Substitutions in an antibody Fv modelled against an Anoxybacillus Asp23 family protein

The target, an Asp23 family protein from Anoxybacillus or possibly one domain of it: MRRYDAACATVATVVMMCLKERLEVVSEESTVDVQFRGLDRCTVTIALVMKSSAPVVSVCKEVQKEIVEEIRILTPFIVEHVHLIVKKLILEKTNA

The starting Fv: VH: EVQLVESGGGLVQPDGSLRLSCAVSGYSSYDFYSDNWIRQTPGKGLEWVASVNGVGQTNYNPSVKGRITISRDGSKNTFYLQMNSLRAEDTAVYYCAKFELIDFIWLSGVWGQGTLVTVSS VL: DIQLTQSPSSLSASVGDRVTITCRASKSIRLKGINHLNWYQQKPGRAPKLLIYAASNLQSGVPSRFSGSGSGTHFTLTISSLQPEDFATYYCQQSLGRKFTFGQGTKVEIK

Co-folded model of the target and the binder:
């Protein structure tokens, strides 16, 4: 239990770091689920909230690649799959 | 306390083989770790050689790939460095070290005292 | 591969001196706000001892005269007031991607 929860939290933290760097993504409204197969392999499922102006397909491809690479770099785990679900597009106009 | 003790060093002829052992004892509070071999020569300093983590994933320095294998026994109390086709440049003190992942950085506060491998040439 | 170059290779200093050692990485070792650089001290005949991790964090039990700074590709270890027990060789080490690299070392001799 403690190891599994720590492993999931570790992976989810890296995923959130990747999402926070993307201007096209509203990371605070996006959610991340991590499921392990065995001790070191995982599938990441992300419900993304994105800005409506974003080039959705290309941004999603870049995000998937970055997540796989950075989990490999920053953690002892290997991502087998990254599933991205665009949950919502926001008409984000910061008209202060 | 975690303690590491190397053994198996000695004199070996070029193109020979040698197996180093690292006995691991004690308690660790950290969830994620790797067991590592690091070698040191008088002129070149410290060089990381190989690692194996808690789930058996291995990594190697490119300079030794194909000749050197790291492994761990099933109890995880001992890990090994099998060295084949030894060359004069493999002459070094070999340390075992436990690296732990803390706040996304790999660091080691626990090292063995080293075992000397000498490849005669 | 990421190479680490330390400067100077050796130095001599008096007790009480401020000593500065630099480490330059061939590529940035900062990722997601974390600098993957550690500093070790090694005395003759002994295993290395961790001093500083993640560029600037002092390991437990290490005297406060040791400090680390820098980011990305340029890092510094400083000993604010050199003591006789600081005679040693100092190594920087990067741990990005679990392929560890050490600098060539800096030998500090006390006169």
């Amino acid at each position: 239990m403690r190891r599994y929860d720590a492993a999931c939290a570790t992976v989810a933290t890296v995923v959130m770091m990747c999402l926070k760097e993307r201007l096209e993504v509203v990371s605070e409204e996006s959610t991340v689920d991590v499921q392990f197969r065995g001790l070191d392999r995982c599938t990441v499922t992300i419900a993304l909230v994105m800005k409506s102006s974003a080039p959705v397909v290309s941004v999603c491809k870049e995000v998937q690649k970055e997540i796989v690479e950075e989990i490999r770099i920053l953690t002892p785990f290997i991502v087998e799959h990254v599933h991205l679900i665009v949950k919502k597009l926001i008409l984000e106009k910061t008209n202060a | 306390e975690v303690q590491l003790v190397e053994s198996g060093g000695g004199l070996v002829q070029p193109d020979g083989s040698l197996r180093l052992s690292c006995a691991v004892s004690g308690y660790s509070s950290y969830d994620f770790y790797s067991d590592n071999w690091i070698r040191q020569t008088p002129g070149k300093g410290l060089e990381w050689v190989a690692s194996v983590n808690g789930v058996g994933q291995t990594n190697y320095n490119p300079s030794v790939k194909g000749r050197i294998t790291i492994s761990r026994d099933g109890s995880k109390n001992t890990f090994y460095l099998q060295m084949n086709s030894l060359r004069a440049e493999d002459t070094a003190v070999y340390y075992c070290a436990k690296f732990e992942l803390i706040d996304f950085i790999w660091l080691s506060g626990v090292w063995g005292q080293g075992t000397l491998v000498t490849v005669s040439s | 591969d990421i190479q680490l170059t330390q400067s100077p290779s050796s130095l001599s200093a008096s007790v009480g001196d401020r000593v500065t050692i630099t480490c330059r990485a061939s590529k940035s070792i900062r990722l997601k706000g974390i600098n993957h650089l550690n500093w070790y001290q090694q005395k003759p005949g002994r295993a290395p001892k961790l001093l500083i991790y993640a560029a600037s964090n002092l390991q437990s039990g290490v005297p406060s005269r040791f400090s680390g700074s820098g980011s990305g590709t340029h890092f510094t270890l400083t000993i604010s007031s050199l003591q006789p027990e600081d005679f040693a060789t100092y190594y920087c080490q990067q741990s990005l991607g679990r392929k560890f690299t050490f600098g060539q070392g800096t030998k500090v001799e006390i006169k």

The site comprises helical surfaces and neighboring loops of the target. At the start, heavy Phe32 and Phe104 cover a largely nonpolar helical stretch from target Ala6 to Met17, while heavy Val55 meets target Leu39 and Asp40. The light chain lies along target Glu70 to Leu74 and reaches Glu21 and Glu66. Numbering runs sequentially along each chain rather than following an antibody scheme. All structures and binding outcomes here are computational predictions, and none has been measured.

The first variant changes heavy glutamine 57 to arginine and light glycine 97 to methionine, and comes out behind the parent sequence in the prediction. The original residues only graze target Ile78 and Ile73, respectively. Both replacements are larger and may crowd the interface, but the variant cannot be placed reliably.

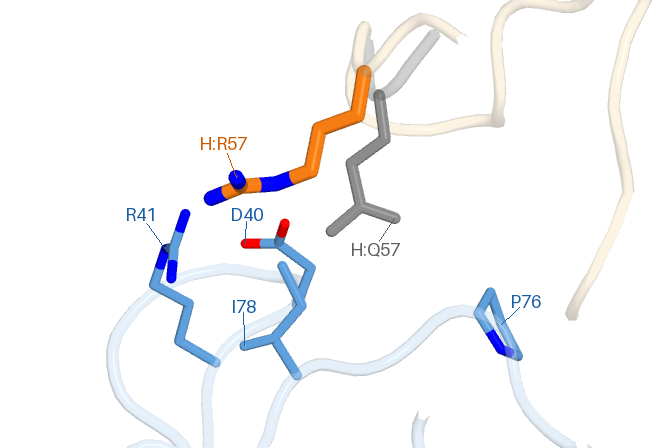
Heavy glutamine 57 to arginine, overlaid on the parent pose near target Asp40, Arg41, Pro76 and Ile78, with the old side chain gray, the new one orange and target residues blue. Throughout, dashed lines are the polar contacts of just the one model drawn; the text counts only contacts that most of the models share.

Changing heavy aspartate 31 to lysine and light lysine 32 to threonine is predicted to diminish binding. Heavy Asp31 lies at the margin, by target Arg2, Arg3 and Ala6, whereas light Lys32 forms salt bridges with target Glu21 and Glu66. The new pose is uncertain, but either a positive charge near the arginines or the loss of one near the glutamates could be responsible.

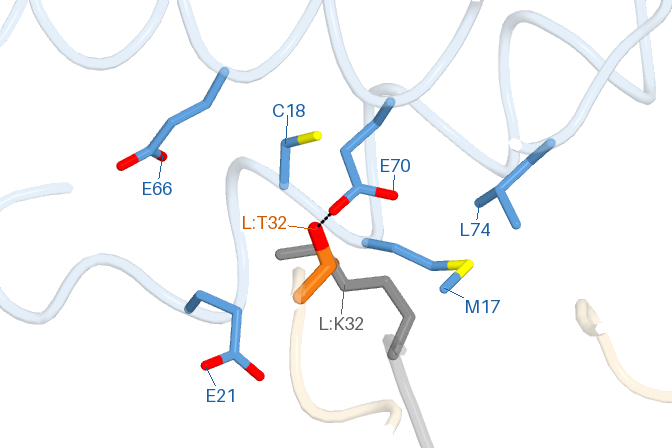
Light lysine 32 to threonine, with target Met17, Glu21, Glu66 and Glu70.

A variant with heavy tryptophan 106 to phenylalanine and light leucine 31 to isoleucine underperforms in silico. The tryptophan rests against target Pro76, and the leucine against target Ile73 and Leu74. Both substitutions keep nonpolar character, so shape may matter, although no dependable pose shows how.

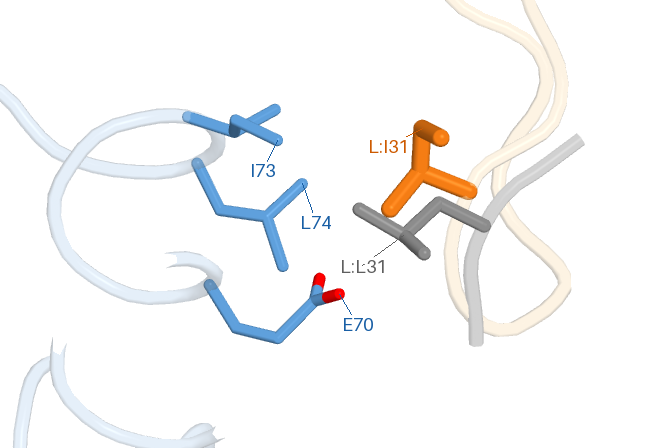
Light leucine 31 to isoleucine, with target Glu70, Ile73 and Leu74.

Light leucine 31 to glycine, combined with light glycine 97 to valine, is strongly disfavored by the calculation. One substitution removes the side chain covering target Ile73 and Leu74, and the other adds a branched one beside Ile73. With the binding mode unresolved, their effects cannot be separated.

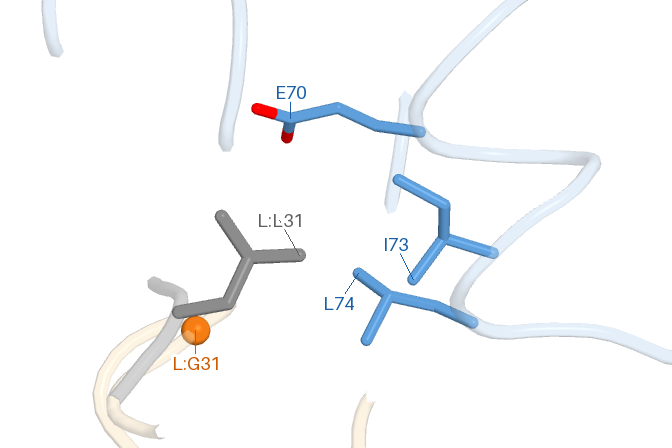
Light leucine 31 to glycine, overlaid on the parent pose near target Glu70, Ile73 and Leu74.

Heavy phenylalanine 32 to serine comes out behind in the prediction. The parent ring nestles among target Ala6, Ala7, Pro76 and Phe77. A small polar side chain probably leaves this hydrophobic patch uncovered, and the model finds no convincing placement.

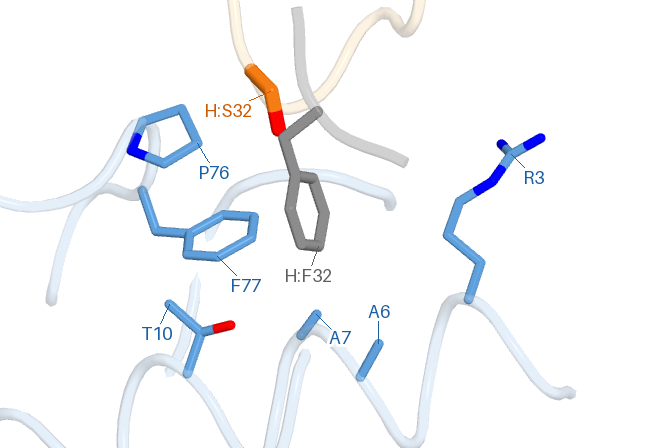
Heavy phenylalanine 32 to serine, with target Ala6, Ala7, Pro76 and Phe77.

Heavy glutamine 57 to isoleucine underperforms by a wide margin in silico. The glutamine only brushes target Ile78, and the variant's pose is unreliable, so the contacts do not explain a loss this large. The position may need a flexible, neutral polar group.

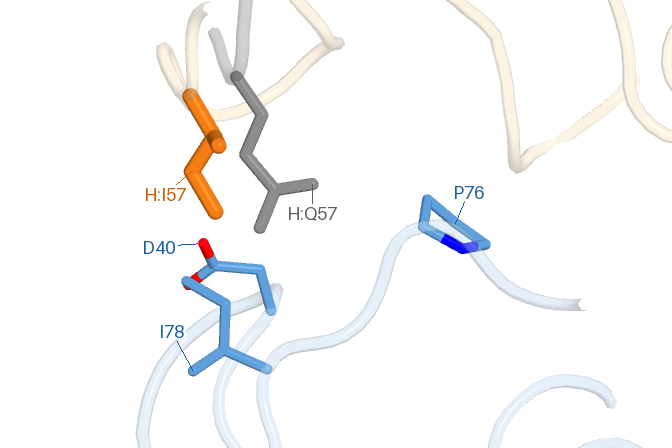
Heavy glutamine 57 to isoleucine, with target Asp40, Pro76 and Ile78.

Together, heavy leucine 101 to glutamate and light glycine 97 to tyrosine are predicted to diminish binding sharply. The leucine skirts target Leu74, Thr75 and Pro76, an uncharged stretch with little to offer a carboxylate. The tyrosine adds a bulky ring near target Ile73. Either could account for the poorly defined complex.

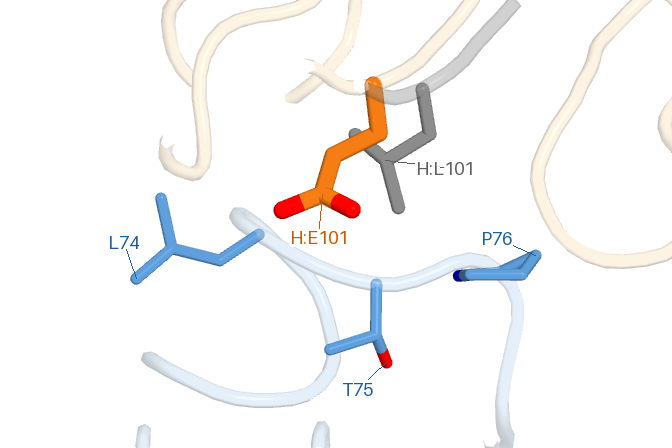
Heavy leucine 101 to glutamate, with target Leu74, Thr75 and Pro76.

Light leucine 96 to tyrosine comes out far ahead in the prediction. Where the leucine made only glancing contact with target Ile73, the tyrosine lies firmly against it. Hydrogen bonds also appear from heavy Gln57 to the backbone of target Pro76 and from light Arg98 to that of target Phe77, while heavy Phe104 loses contact with target Thr10. The broader ring seems to cover the isoleucine better and help the Fv settle. This variant becomes the parent sequence.

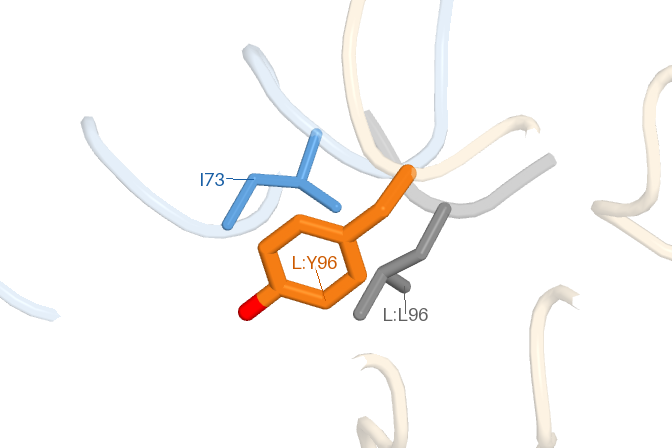
Light leucine 96 to tyrosine, with target Ile73.

The calculation strongly disfavors heavy phenylalanine 32 to tyrosine paired with light arginine 98 to tyrosine. The first adds a hydroxyl near target Ala6, Ala7 and Phe77. The second removes an arginine that leans on target Pro76 and hydrogen-bonds to the backbone of Arg72 and Phe77. No trustworthy structure indicates which matters more.

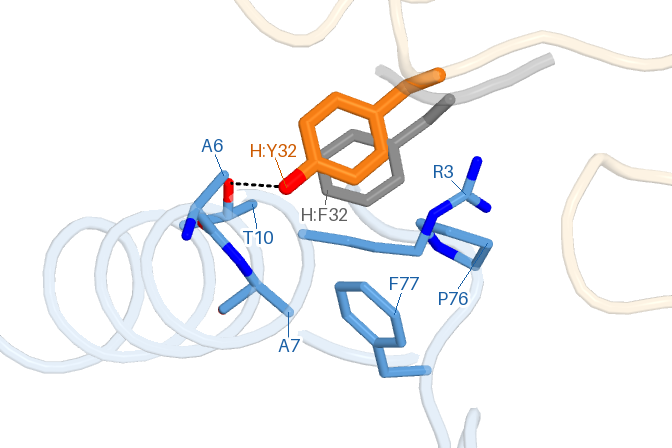
Heavy phenylalanine 32 to tyrosine, with target Ala6, Ala7, Pro76 and Phe77.

With heavy phenylalanine 104 to threonine and light glycine 97 to leucine, the Fv falls far behind in the prediction. The phenylalanine spans target Thr13, Val14, Met17 and Leu74, a surface that threonine is probably too small to cover. Added bulk near target Arg72 and Ile73 may also contribute, and the placement is uncertain.

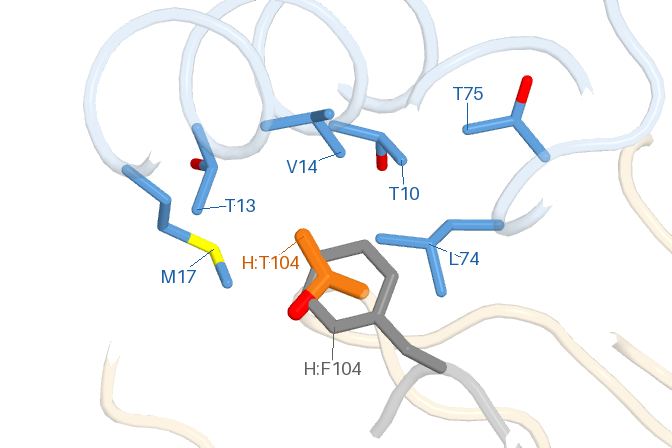
Heavy phenylalanine 104 to threonine, with target Thr13, Val14, Met17 and Leu74.

Light leucine 31 to isoleucine, now with light tyrosine 96 to phenylalanine, greatly underperforms in silico. Both parent residues contact target Ile73, and the leucine also meets target Glu70 and Leu74. Altered branching or the missing hydroxyl could explain the unsettled pose. Isoleucine appears in an earlier disfavored pair too, but neither variant isolates it.

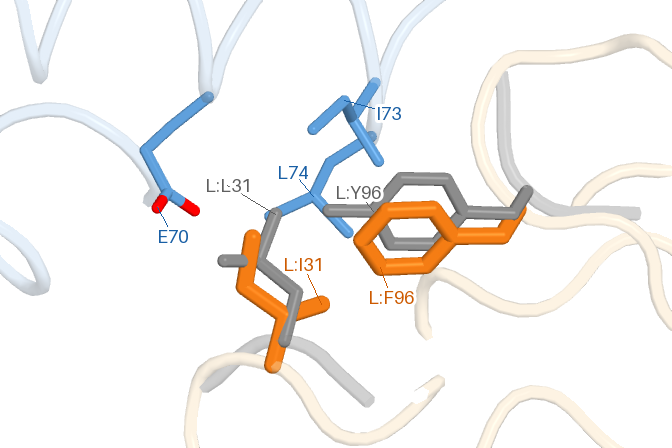
Light leucine 31 to isoleucine and light tyrosine 96 to phenylalanine, with target Glu70, Ile73 and Leu74.

Light lysine 32 to arginine is about level with the parent sequence in the prediction. Both side chains lie along target Met17, Cys18, Glu21 and Glu70 and form salt bridges with those glutamates. Arginine also reaches target Glu66, without evident benefit, suggesting that either long cation suits this acidic patch. Lysine is retained.

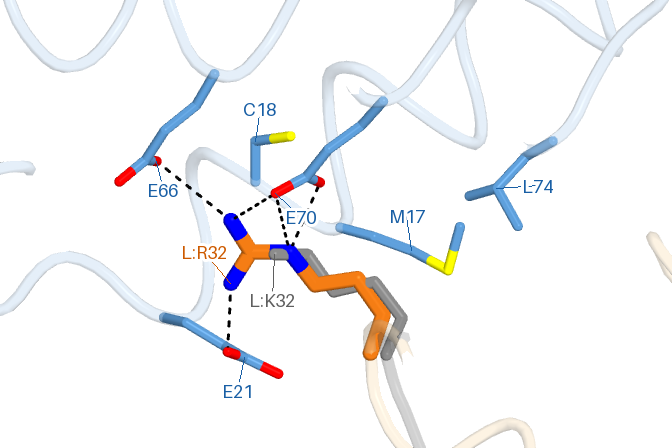
Light lysine 32 to arginine, with target Met17, Cys18, Glu21, Glu66 and Glu70.

Heavy phenylalanine 32 to proline is predicted to diminish binding greatly. It removes the aromatic contact with target Ala6, Ala7 and Phe77, and no clear binding mode remains. Like serine, proline probably cannot fill this space, and it may also distort the loop.

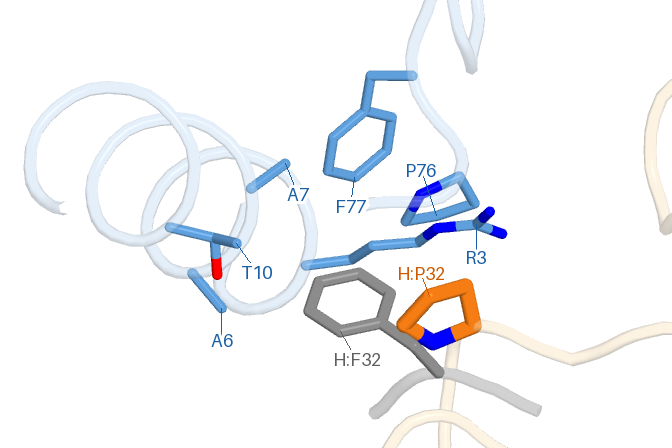
Heavy phenylalanine 32 to proline, with target Ala6, Ala7, Pro76 and Phe77.

The combination of heavy phenylalanine 104 to arginine and light leucine 31 to phenylalanine is heavily disfavored by the calculation. Arginine brings a charge to the nonpolar surface around target Val14 and Met17, while the new ring may be too large beside target Ile73 and Leu74. Both explanations are tentative, as the pose is undetermined.

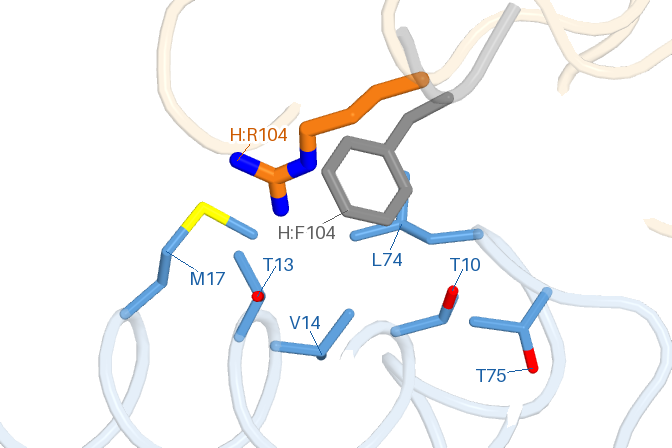
Heavy phenylalanine 104 to arginine, overlaid on the parent pose near target Thr13, Val14, Met17 and Leu74.

A variant carrying heavy aspartate 31 to proline and light arginine 98 to histidine outperforms the parent sequence in silico. The proline stays peripheral, keeping the aspartate's slight contact with target Arg3 but not Ala6. Arginine hydrogen-bonded to the backbone of target Arg72 and Phe77, whereas histidine bonds to that of Arg72, Ile73 and Thr75 and rests against Thr75 instead of Pro76. Heavy Phe104 also gains contact with target Thr75. The compact histidine may suit the backbone exposed at this helix end, and proline may stiffen its own loop, but neither is tested alone. Both pass into the new parent sequence.

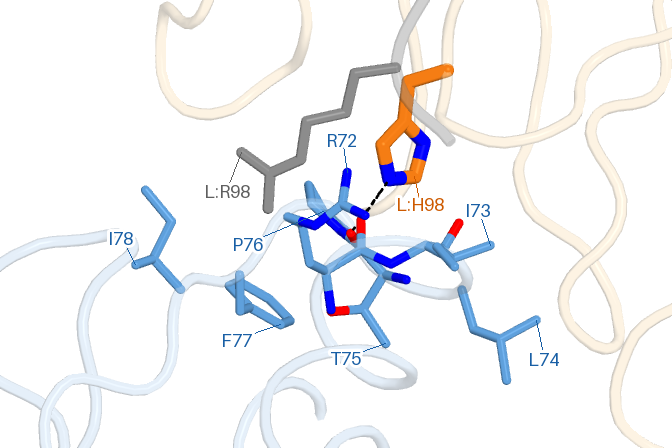
Light arginine 98 to histidine, with target residues Arg72 through Ile78.

Light glycine 97 to arginine comes out far behind in the prediction. Glycine only skims target Ile73, while arginine presses against it and forms a salt bridge with target Glu69, but also approaches the like charge of target Arg72. Repulsion may outweigh the new contacts. Since every variant replacing this glycine is disfavored, the loop may also need its small size or backbone freedom.

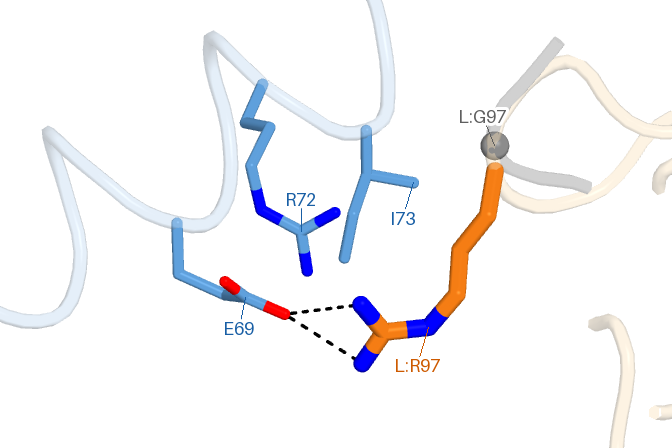
Light glycine 97 to arginine, with target Glu69, Arg72 and Ile73.

The best design overall carries heavy aspartate 31 to proline, light leucine 96 to tyrosine and light arginine 98 to histidine. It comes out far ahead of the starting Fv in the prediction, with moderate confidence in the modelled interface.

The final Fv: VH: EVQLVESGGGLVQPDGSLRLSCAVSGYSSYPFYSDNWIRQTPGKGLEWVASVNGVGQTNYNPSVKGRITISRDGSKNTFYLQMNSLRAEDTAVYYCAKFELIDFIWLSGVWGQGTLVTVSS VL: DIQLTQSPSSLSASVGDRVTITCRASKSIRLKGINHLNWYQQKPGRAPKLLIYAASNLQSGVPSRFSGSGSGTHFTLTISSLQPEDFATYYCQQSYGHKFTFGQGTKVEIK

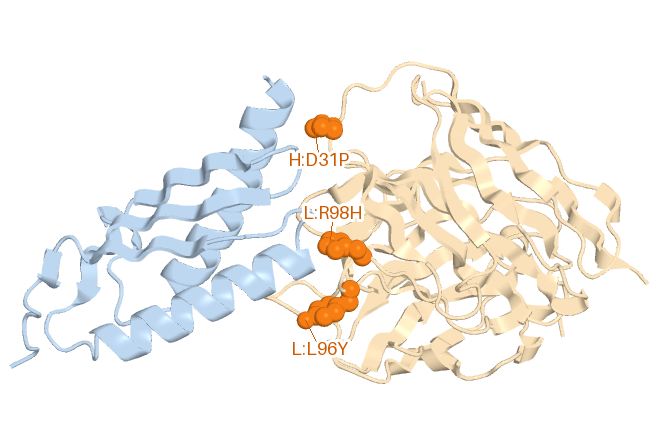
The whole final complex, with the target pale blue, the Fv pale orange and side chains that differ from the start as orange spheres.

Against this target, the predictions favor nonpolar coverage of the helices: phenylalanine at heavy 32 over target Ala6, Ala7 and Phe77, phenylalanine at heavy 104 over target Val14 and Met17, and light Leu31 and Tyr96 around target Ile73. Heavy Val55 covers target Leu39 and Asp40 but is never varied. The favored polar contacts come from lysine or arginine at light 32 facing target Glu21, Glu66 and Glu70, glutamine at heavy 57 bonding to target Asp40 and the Pro76 backbone, and histidine at light 98 bonding to the target backbone between Arg72 and Thr75, accompanied by heavy Pro31. The predictions argue against small residues at heavy 32, isoleucine at heavy 57 and replacing glycine at light 97, even where a salt bridge results. On evidence from paired substitutions only, they also discourage changing heavy Phe104 or light Leu31, or removing the positive charge at light 32.